# Refining a nanobody against enterobactin synthase component D

The target is enterobactin synthase component D from Pseudoduganella namucuonensis.

Target sequence: MDDSLASNIADTIIDQHERQLLAGPWRFSQGLSLVFSAKESFFKAAFPLVKRYFDFDGVRMVDIDYAAKRFSLRVAEPLAPELPRGRILTGSFQYDEKSVFTVLAQRPSLS

Starting nanobody, numbered sequentially like the target: DVQLQASGGGSVQAGGSLRLSCVASQNTSSIIFWGWYRQVPGSQRERVALIFSGMISYAGSVEGRFTISRDNAKNSIYLQMNNLKPEDSAVYYCRARDYYDYWGQGTQVTVSS

Modelled complex:
Amino acid sequence: MDDSLASNIADTIIDQHERQLLAGPWRFSQGLSLVFSAKESFFKAAFPLVKRYFDFDGVRMVDIDYAAKRFSLRVAEPLAPELPRGRILTGSFQYDEKSVFTVLAQRPSLS
Amino acid sequence: DVQLQASGGGSVQAGGSLRLSCVASQNTSSIIFWGWYRQVPGSQRERVALIFSGMISYAGSVEGRFTISRDNAKNSIYLQMNNLKPEDSAVYYCRARDYYDYWGQGTQVTVSS
């Protein structure tokens, strides 16, 4: 994925704080792919608890540990009793030597 | 300038299937962001399915029932909608992004119980 194109469409997926988080050791397009995959994993895990629509802005990436291959998401709005605003959920990612895959550890509901 | 035309909507009974198509007027090989959104009057437009650089995301309410796909040779994306529910009734819009943001004019889907 081209970094210039990724930067142009990034506002669909991330806010300005998340964008600043992606100024790490990876290319911007790789970081954006990580956030997309992490939020998708959250959508799948959260849907059984959340009975309404929410989008990429319902959860925010707040930390990426590239060495440990972990990330943290913060719930950005009250989505369910189990998912109050401000709750932190952690996950992990993997990549291979030729390209970055994001494999998210789906966090089961904590009910 | 890319124009998107959505089609394939219609009326169907609950449990039925529809396939939406979205055709671009020009070559779209550079487009890495495609999507289907839906809107009911008086509500915000909601994400249904996206393709972003080969990765796919679905809204939770359609997971397992809807499938987005892309045919680059035909400059098209599709939404296969199975096991339709009355809650799926909406105008469905396709979206594409490169350096510009393109929207189709929408196609109506009506699911009766």

Every structure and binding outcome here is a computer prediction, not a measurement.

## CDR3 and the contacts around target F36 and F56

Round 1 makes L50->Y, R97->E and Y99->F in the binder. L50 rests on target F56, R97 forms a salt bridge with target D11, and Y99 lies against target L5 and N8. Compared with the starting design, the initial baseline, these changes produce far looser predicted binding. No reliable pose emerges, but an acid facing target D11 is a plausible cause.

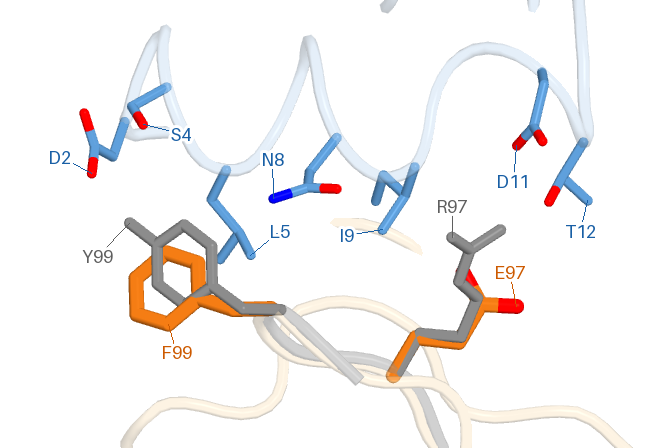
Y99->F and R97->E, overlaid on the earlier pose near target L5, N8 and D11, with old side chains gray, new ones orange and target residues blue. Each close-up shows one of several predicted models, with close polar atoms joined by dashes; the text follows the consensus of the predictions, so the two can differ.

Round 2 pairs F33->L with S57->F. F33 touches target I9 and T12, while S57 meets target F36 and hydrogen-bonds to target E40. Predicted affinity falls sharply. The pose is uncertain, though phenylalanine cannot supply serine's hydrogen bond and may crowd the site.

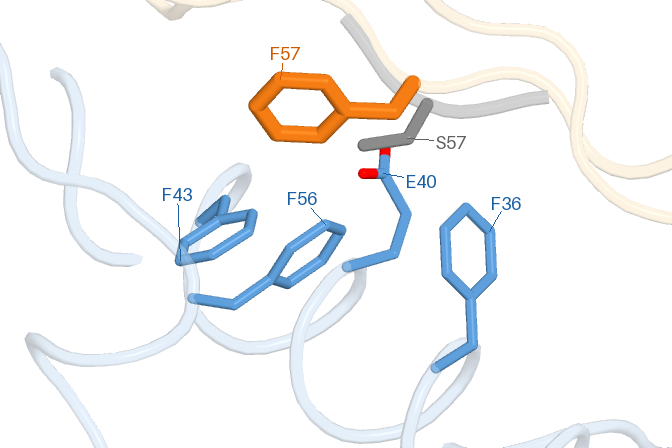
S57->F beside target F36, E40, F43 and F56.

Round 3 combines S57->D, Y58->D and Y99->F. S57 bonds to target E40, which Y58 grazes, and Y99 contacts target L5 and N8. With these changes, engagement will likely be severely impaired. There is no dependable structure, but target E40 may repel the added acids.

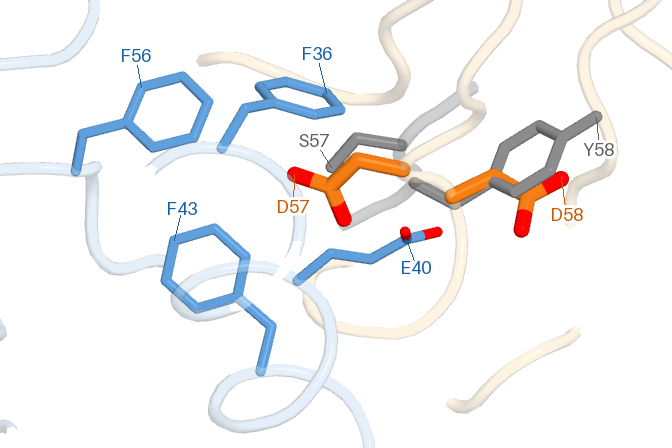
S57->D and Y58->D near target F36 and E40.

## The target's N-terminal helix and the patch beside it

Round 4 makes I32->V, F33->L and F52->L. I32 touches target M1, L5 and I9, F33 touches target I9 and T12, and F52 sits among target M1, I9, I13, L32 and F36. The changes produce tighter predicted binding, and the variant becomes the baseline. V32 gives up target I9, L33 keeps its partners, and L52 retains target M1, I13 and F36. Binder E63 gains a salt bridge with target K44. Smaller hydrophobic side chains may fit together better on this nonpolar surface.

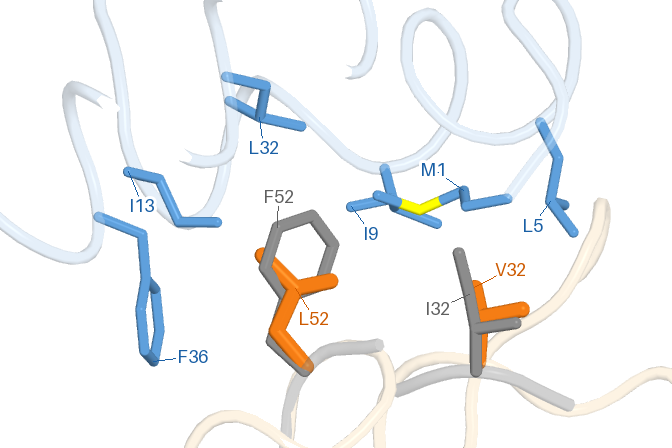
F52->L and I32->V against target M1, L5, I9, I13 and F36.

Round 5 introduces S53->D and R97->H. S53 touches target M1. R97 contacts target I9, pairs with target D11, and hydrogen-bonds to the target's T12 and N8 backbone. Predicted affinity rises, and both changes enter the baseline. D53 adds a hydrogen bond to the target's M1 backbone, and the backbone of binder Y99 bonds to target N8. H97 keeps only target I9, and binder E63 loses its salt bridge. An acid may suit the target's amino terminus well enough to offset these losses, although its effect is not isolated.

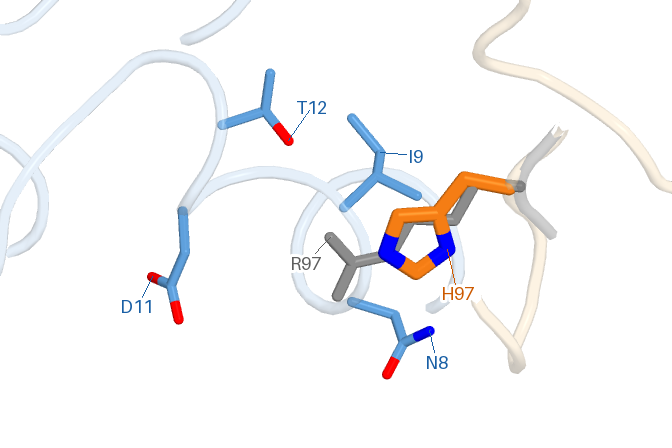
R97->H beside target N8, I9, D11 and T12.

Round 6 makes L52->M, Y58->R and Y100->H. In this baseline, L52 touches target M1, I9, L32 and F36, Y58 grazes target E40 and F43, and Y100 brushes target N8. Engagement will likely be enhanced, and all three changes join the baseline. M52 adds target I13, perhaps because its flexible chain fills the patch more fully. R58 bonds through its backbone to target E40, though its charge lies near the similarly positive target K44. H100 has no lasting contact, and binder D98 and Y99 lose backbone bonds to target N8.

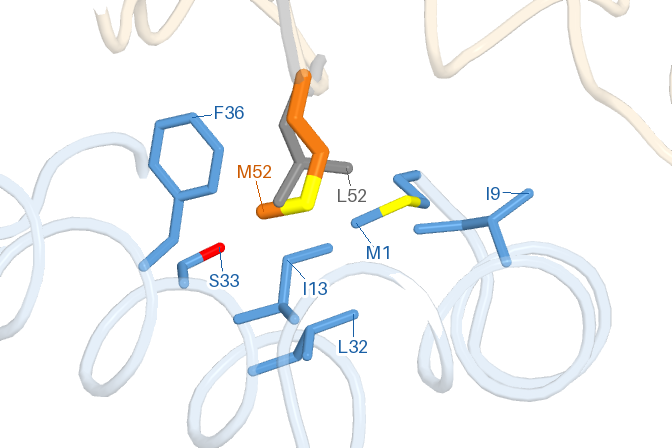
L52->M among target M1, I9, I13, L32 and F36.

## CDR2 from target M1 to E40

Round 7 makes L33->I, S57->D and Y99->I. L33 touches target I9 and T12, S57 bonds to target E40, and Y99 covers target S4, L5 and N8. The result is far looser predicted binding, so the baseline stands. I33 keeps its partners, but D57 puts a negative charge beside target E40, and I99 makes only a backbone bond to target N8. Binder M52 also loses target M1 and I9. Repulsion and lost packing probably both contribute.

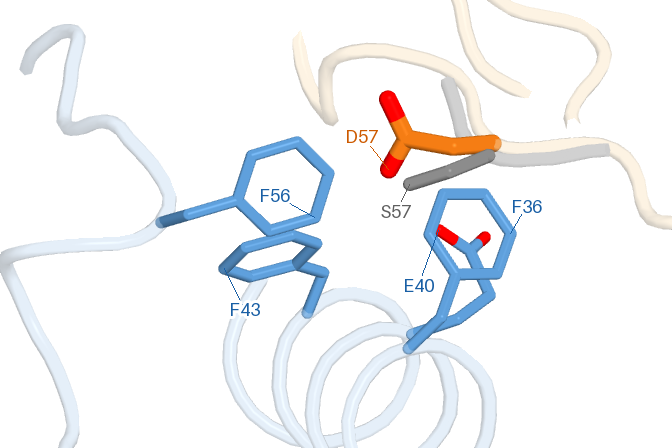
S57->D beside target F36, E40, F43 and F56.

Round 8 combines V32->I, M52->F and D53->K. V32 and M52 share target M1 and I9, and D53 bonds to the target's M1 backbone. Predicted affinity falls steeply, with no trustworthy pose. The first two changes restore starting residues, so suspicion falls on lysine near the target's amino terminus, without proof.

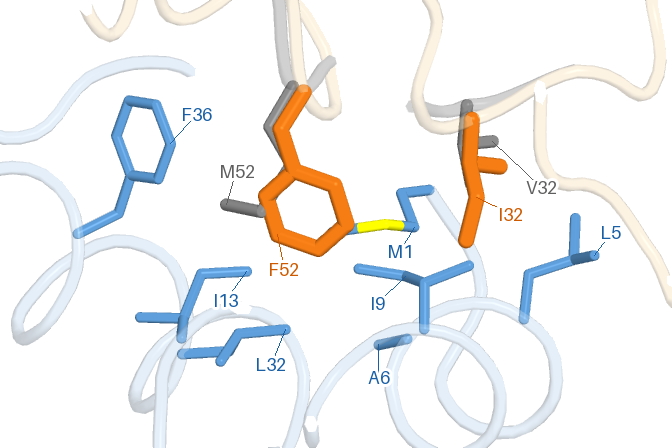
M52->F and V32->I, overlaid on the earlier pose near target M1, I9 and F36.

Round 9 makes D53->V, I56->W and Y99->F. D53 holds target M1, I56 skims target F36 and E40, and Y99 covers target S4, L5 and N8. Engagement will likely be greatly impaired. The binder's placement is unresolved, but valine cannot make aspartate's side-chain hydrogen bond, and tryptophan may be too bulky.

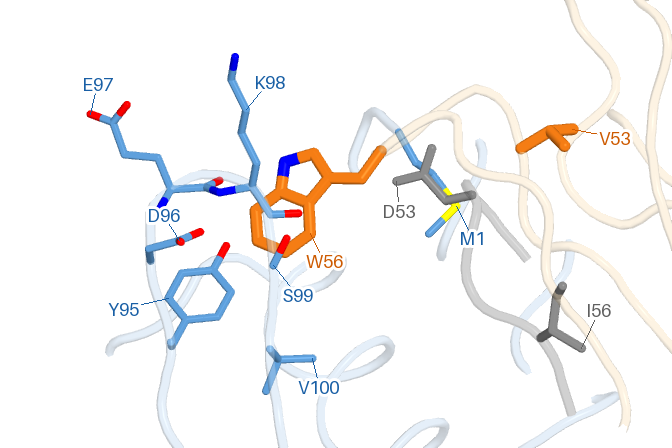
I56->W and D53->V, overlaid on the earlier pose, with target M1 and Y95 through V100.

Round 10 pairs T28->S with R58->Y. T28 has no stable partner, and the R58 backbone bonds to target E40. The pair produces roughly equivalent predicted binding and is not kept. S28 also lacks a partner, Y58 only grazes target E40, and binder R47 loses target F43. Arginine at 58 therefore seems dispensable.

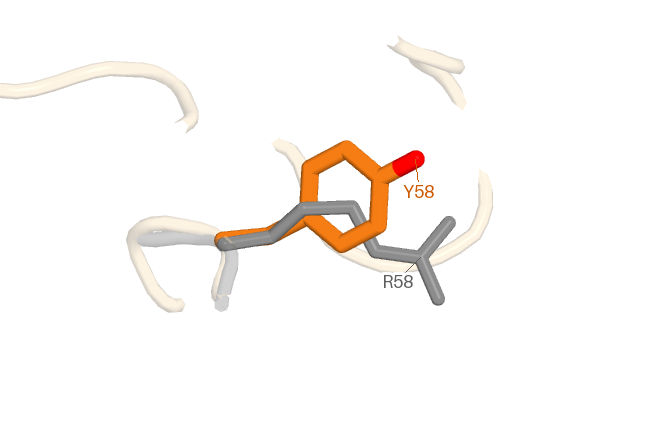
R58->Y, with no target residue near enough to draw.

## The three loops along the target's helices

Round 11 makes L50->I, D98->E and Y99->R. L50 rests on target F56, D98 brushes target L5, N8 and I9, and Y99 covers target S4, L5 and N8. Predicted affinity falls far below the baseline. No credible pose results, but a charged side chain may be a poor substitute for a ring against target L5.

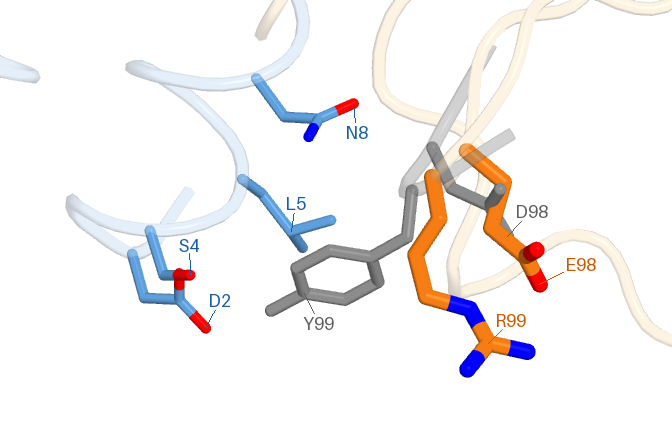
Y99->R and D98->E, overlaid on the earlier pose near target S4, L5 and N8.

Round 12 introduces D53->Y and I56->K. D53 bonds to target M1, and I56 lightly touches target F36 and E40. Engagement will likely be strongly impaired. The new tyrosine reaches target M1, A6 and S29 without the hydrogen bond, while K56 stays peripheral. Binder V32 and M52 both lose target M1, suggesting that the fit around the terminus is disturbed.

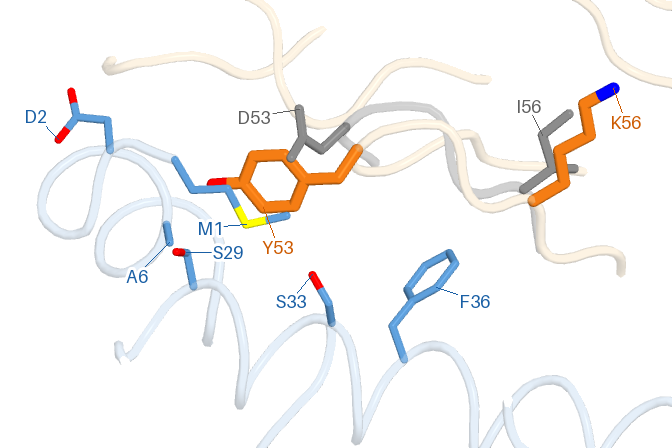
D53->Y and I56->K with target M1, A6, S29 and F36.

Round 13 makes S30->I, V32->P and L33->Q. S30 grazes target L5, V32 touches target M1, L5 and I9, and L33 meets target I9 and T12. These changes produce much looser predicted binding and no settled pose. Proline may distort CDR1, and polar glutamine may suit target I9 poorly.

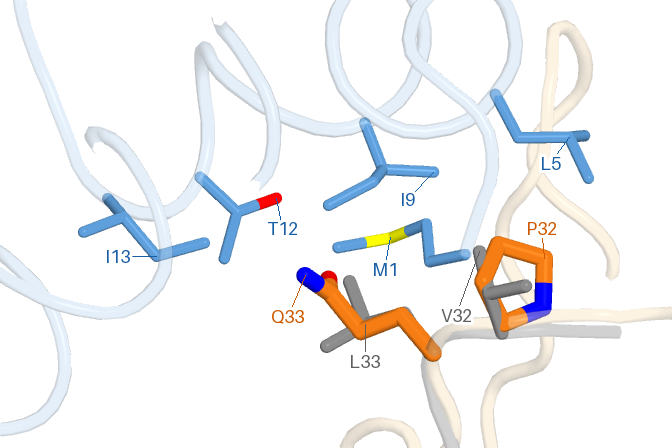
L33->Q and V32->P, overlaid on the earlier pose near target L5, I9 and T12.

Round 14 combines L50->T, D98->E and Y99->F. L50 contacts target F56, while Y99 and, faintly, D98 meet target L5 and N8. Predicted affinity drops sharply. Threonine may cover target F56 less well, but without a reliable structure the cause stays open.

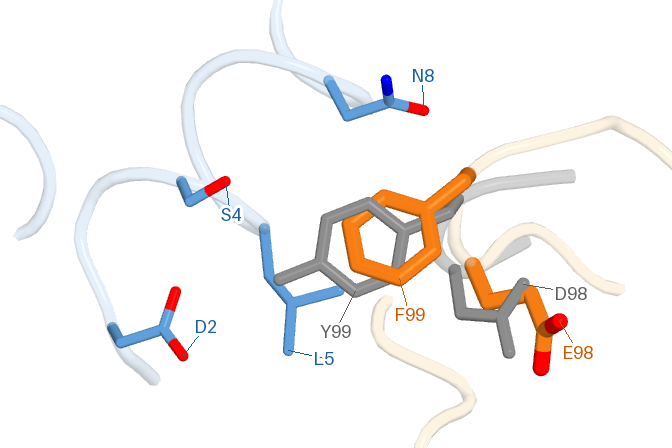
Y99->F and D98->E, overlaid on the earlier pose near target S4, L5 and N8.

Round 15 makes S30->Q, D53->P and S57->A. S30 brushes target L5, and D53 and S57 hydrogen-bond to target M1 and E40, respectively. Engagement will likely be severely impaired. The pose is uncertain, but removing both hydrogen-bonding side chains is a plausible explanation.

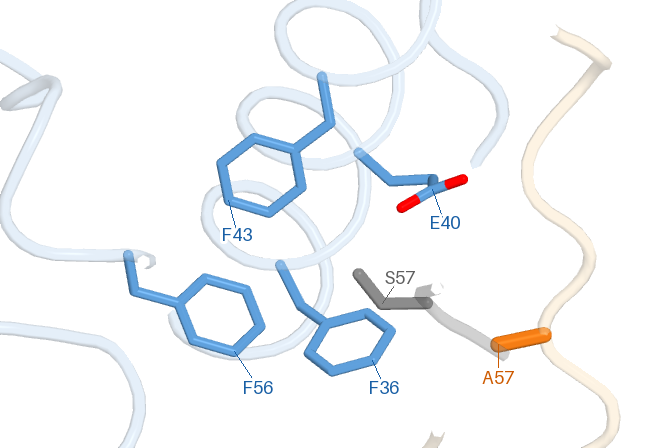
S57->A, overlaid on the earlier pose near target F36 and E40.

Round 16 introduces D53->Y, S57->I and H97->Y. The old residues contact the target at M1, at F36 and E40, and at I9, respectively. The changes produce far looser predicted binding, again without a dependable pose. Added bulk and lost hydrogen bonds may both matter.

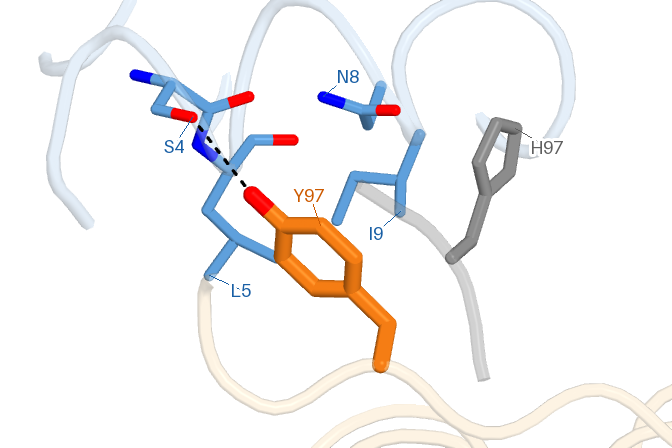
H97->Y near target S4, L5, N8 and I9.

Round 17 makes V32->I, R58->Y and H97->R. V32 touches target M1, L5 and I9, R58 bonds to target E40, and H97 meets target I9. Predicted affinity falls, and the baseline stands. I32 keeps the same partners, Y58 grazes target E40 and F43, and R97 regains its links to target N8, D11 and T12. However, binder R47, M52 and R95 lose target F43, M1 and T12, respectively. The restored polar contacts may come at the expense of the wider fit.

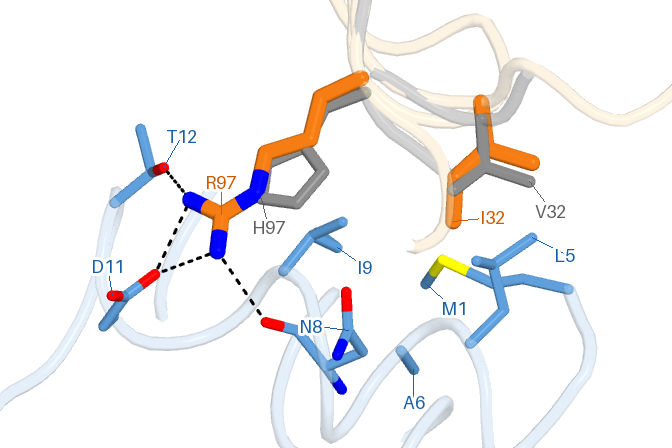
V32->I and H97->R near target M1, L5, I9, D11 and T12.

## The whole interface

The best design comes from round 6 and is predicted to bind far more tightly than the start. It carries I32->V, F33->L, F52->M, S53->D, Y58->R, R97->H and Y100->H.

Final sequence: DVQLQASGGGSVQAGGSLRLSCVASQNTSSIVLWGWYRQVPGSQRERVALIMDGMISRAGSVEGRFTISRDNAKNSIYLQMNNLKPEDSAVYYCRAHDYHDYWGQGTQVTVSS

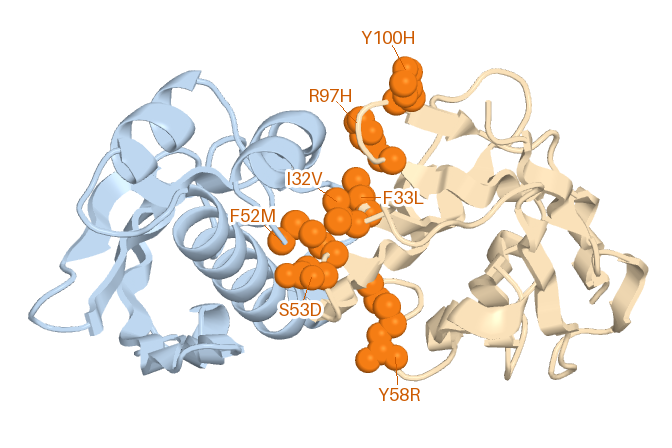
The final complex, with the target pale blue, the binder pale orange and side chains that differ from the start as orange spheres.

The predictions favor nonaromatic hydrophobic side chains at binder V32, L33 and M52, covering target M1, L5, I9, I13 and F36. Around them, they favor an acid at binder position 53 for the target's M1 backbone, a small hydroxyl at 57 for target E40, and tyrosine at 99 against the first helix. The best combination has histidine at 97, despite arginine's extra contacts. It also retains binder E46, R47 and L50 against the target's Y53, D55 and F56, with R47 supplying a salt bridge.

The predictions disfavor acids facing target E40 and variants that replace binder L50, D53, S57 or Y99. Because every round alters several residues, these preferences apply more firmly to combinations than to any single change.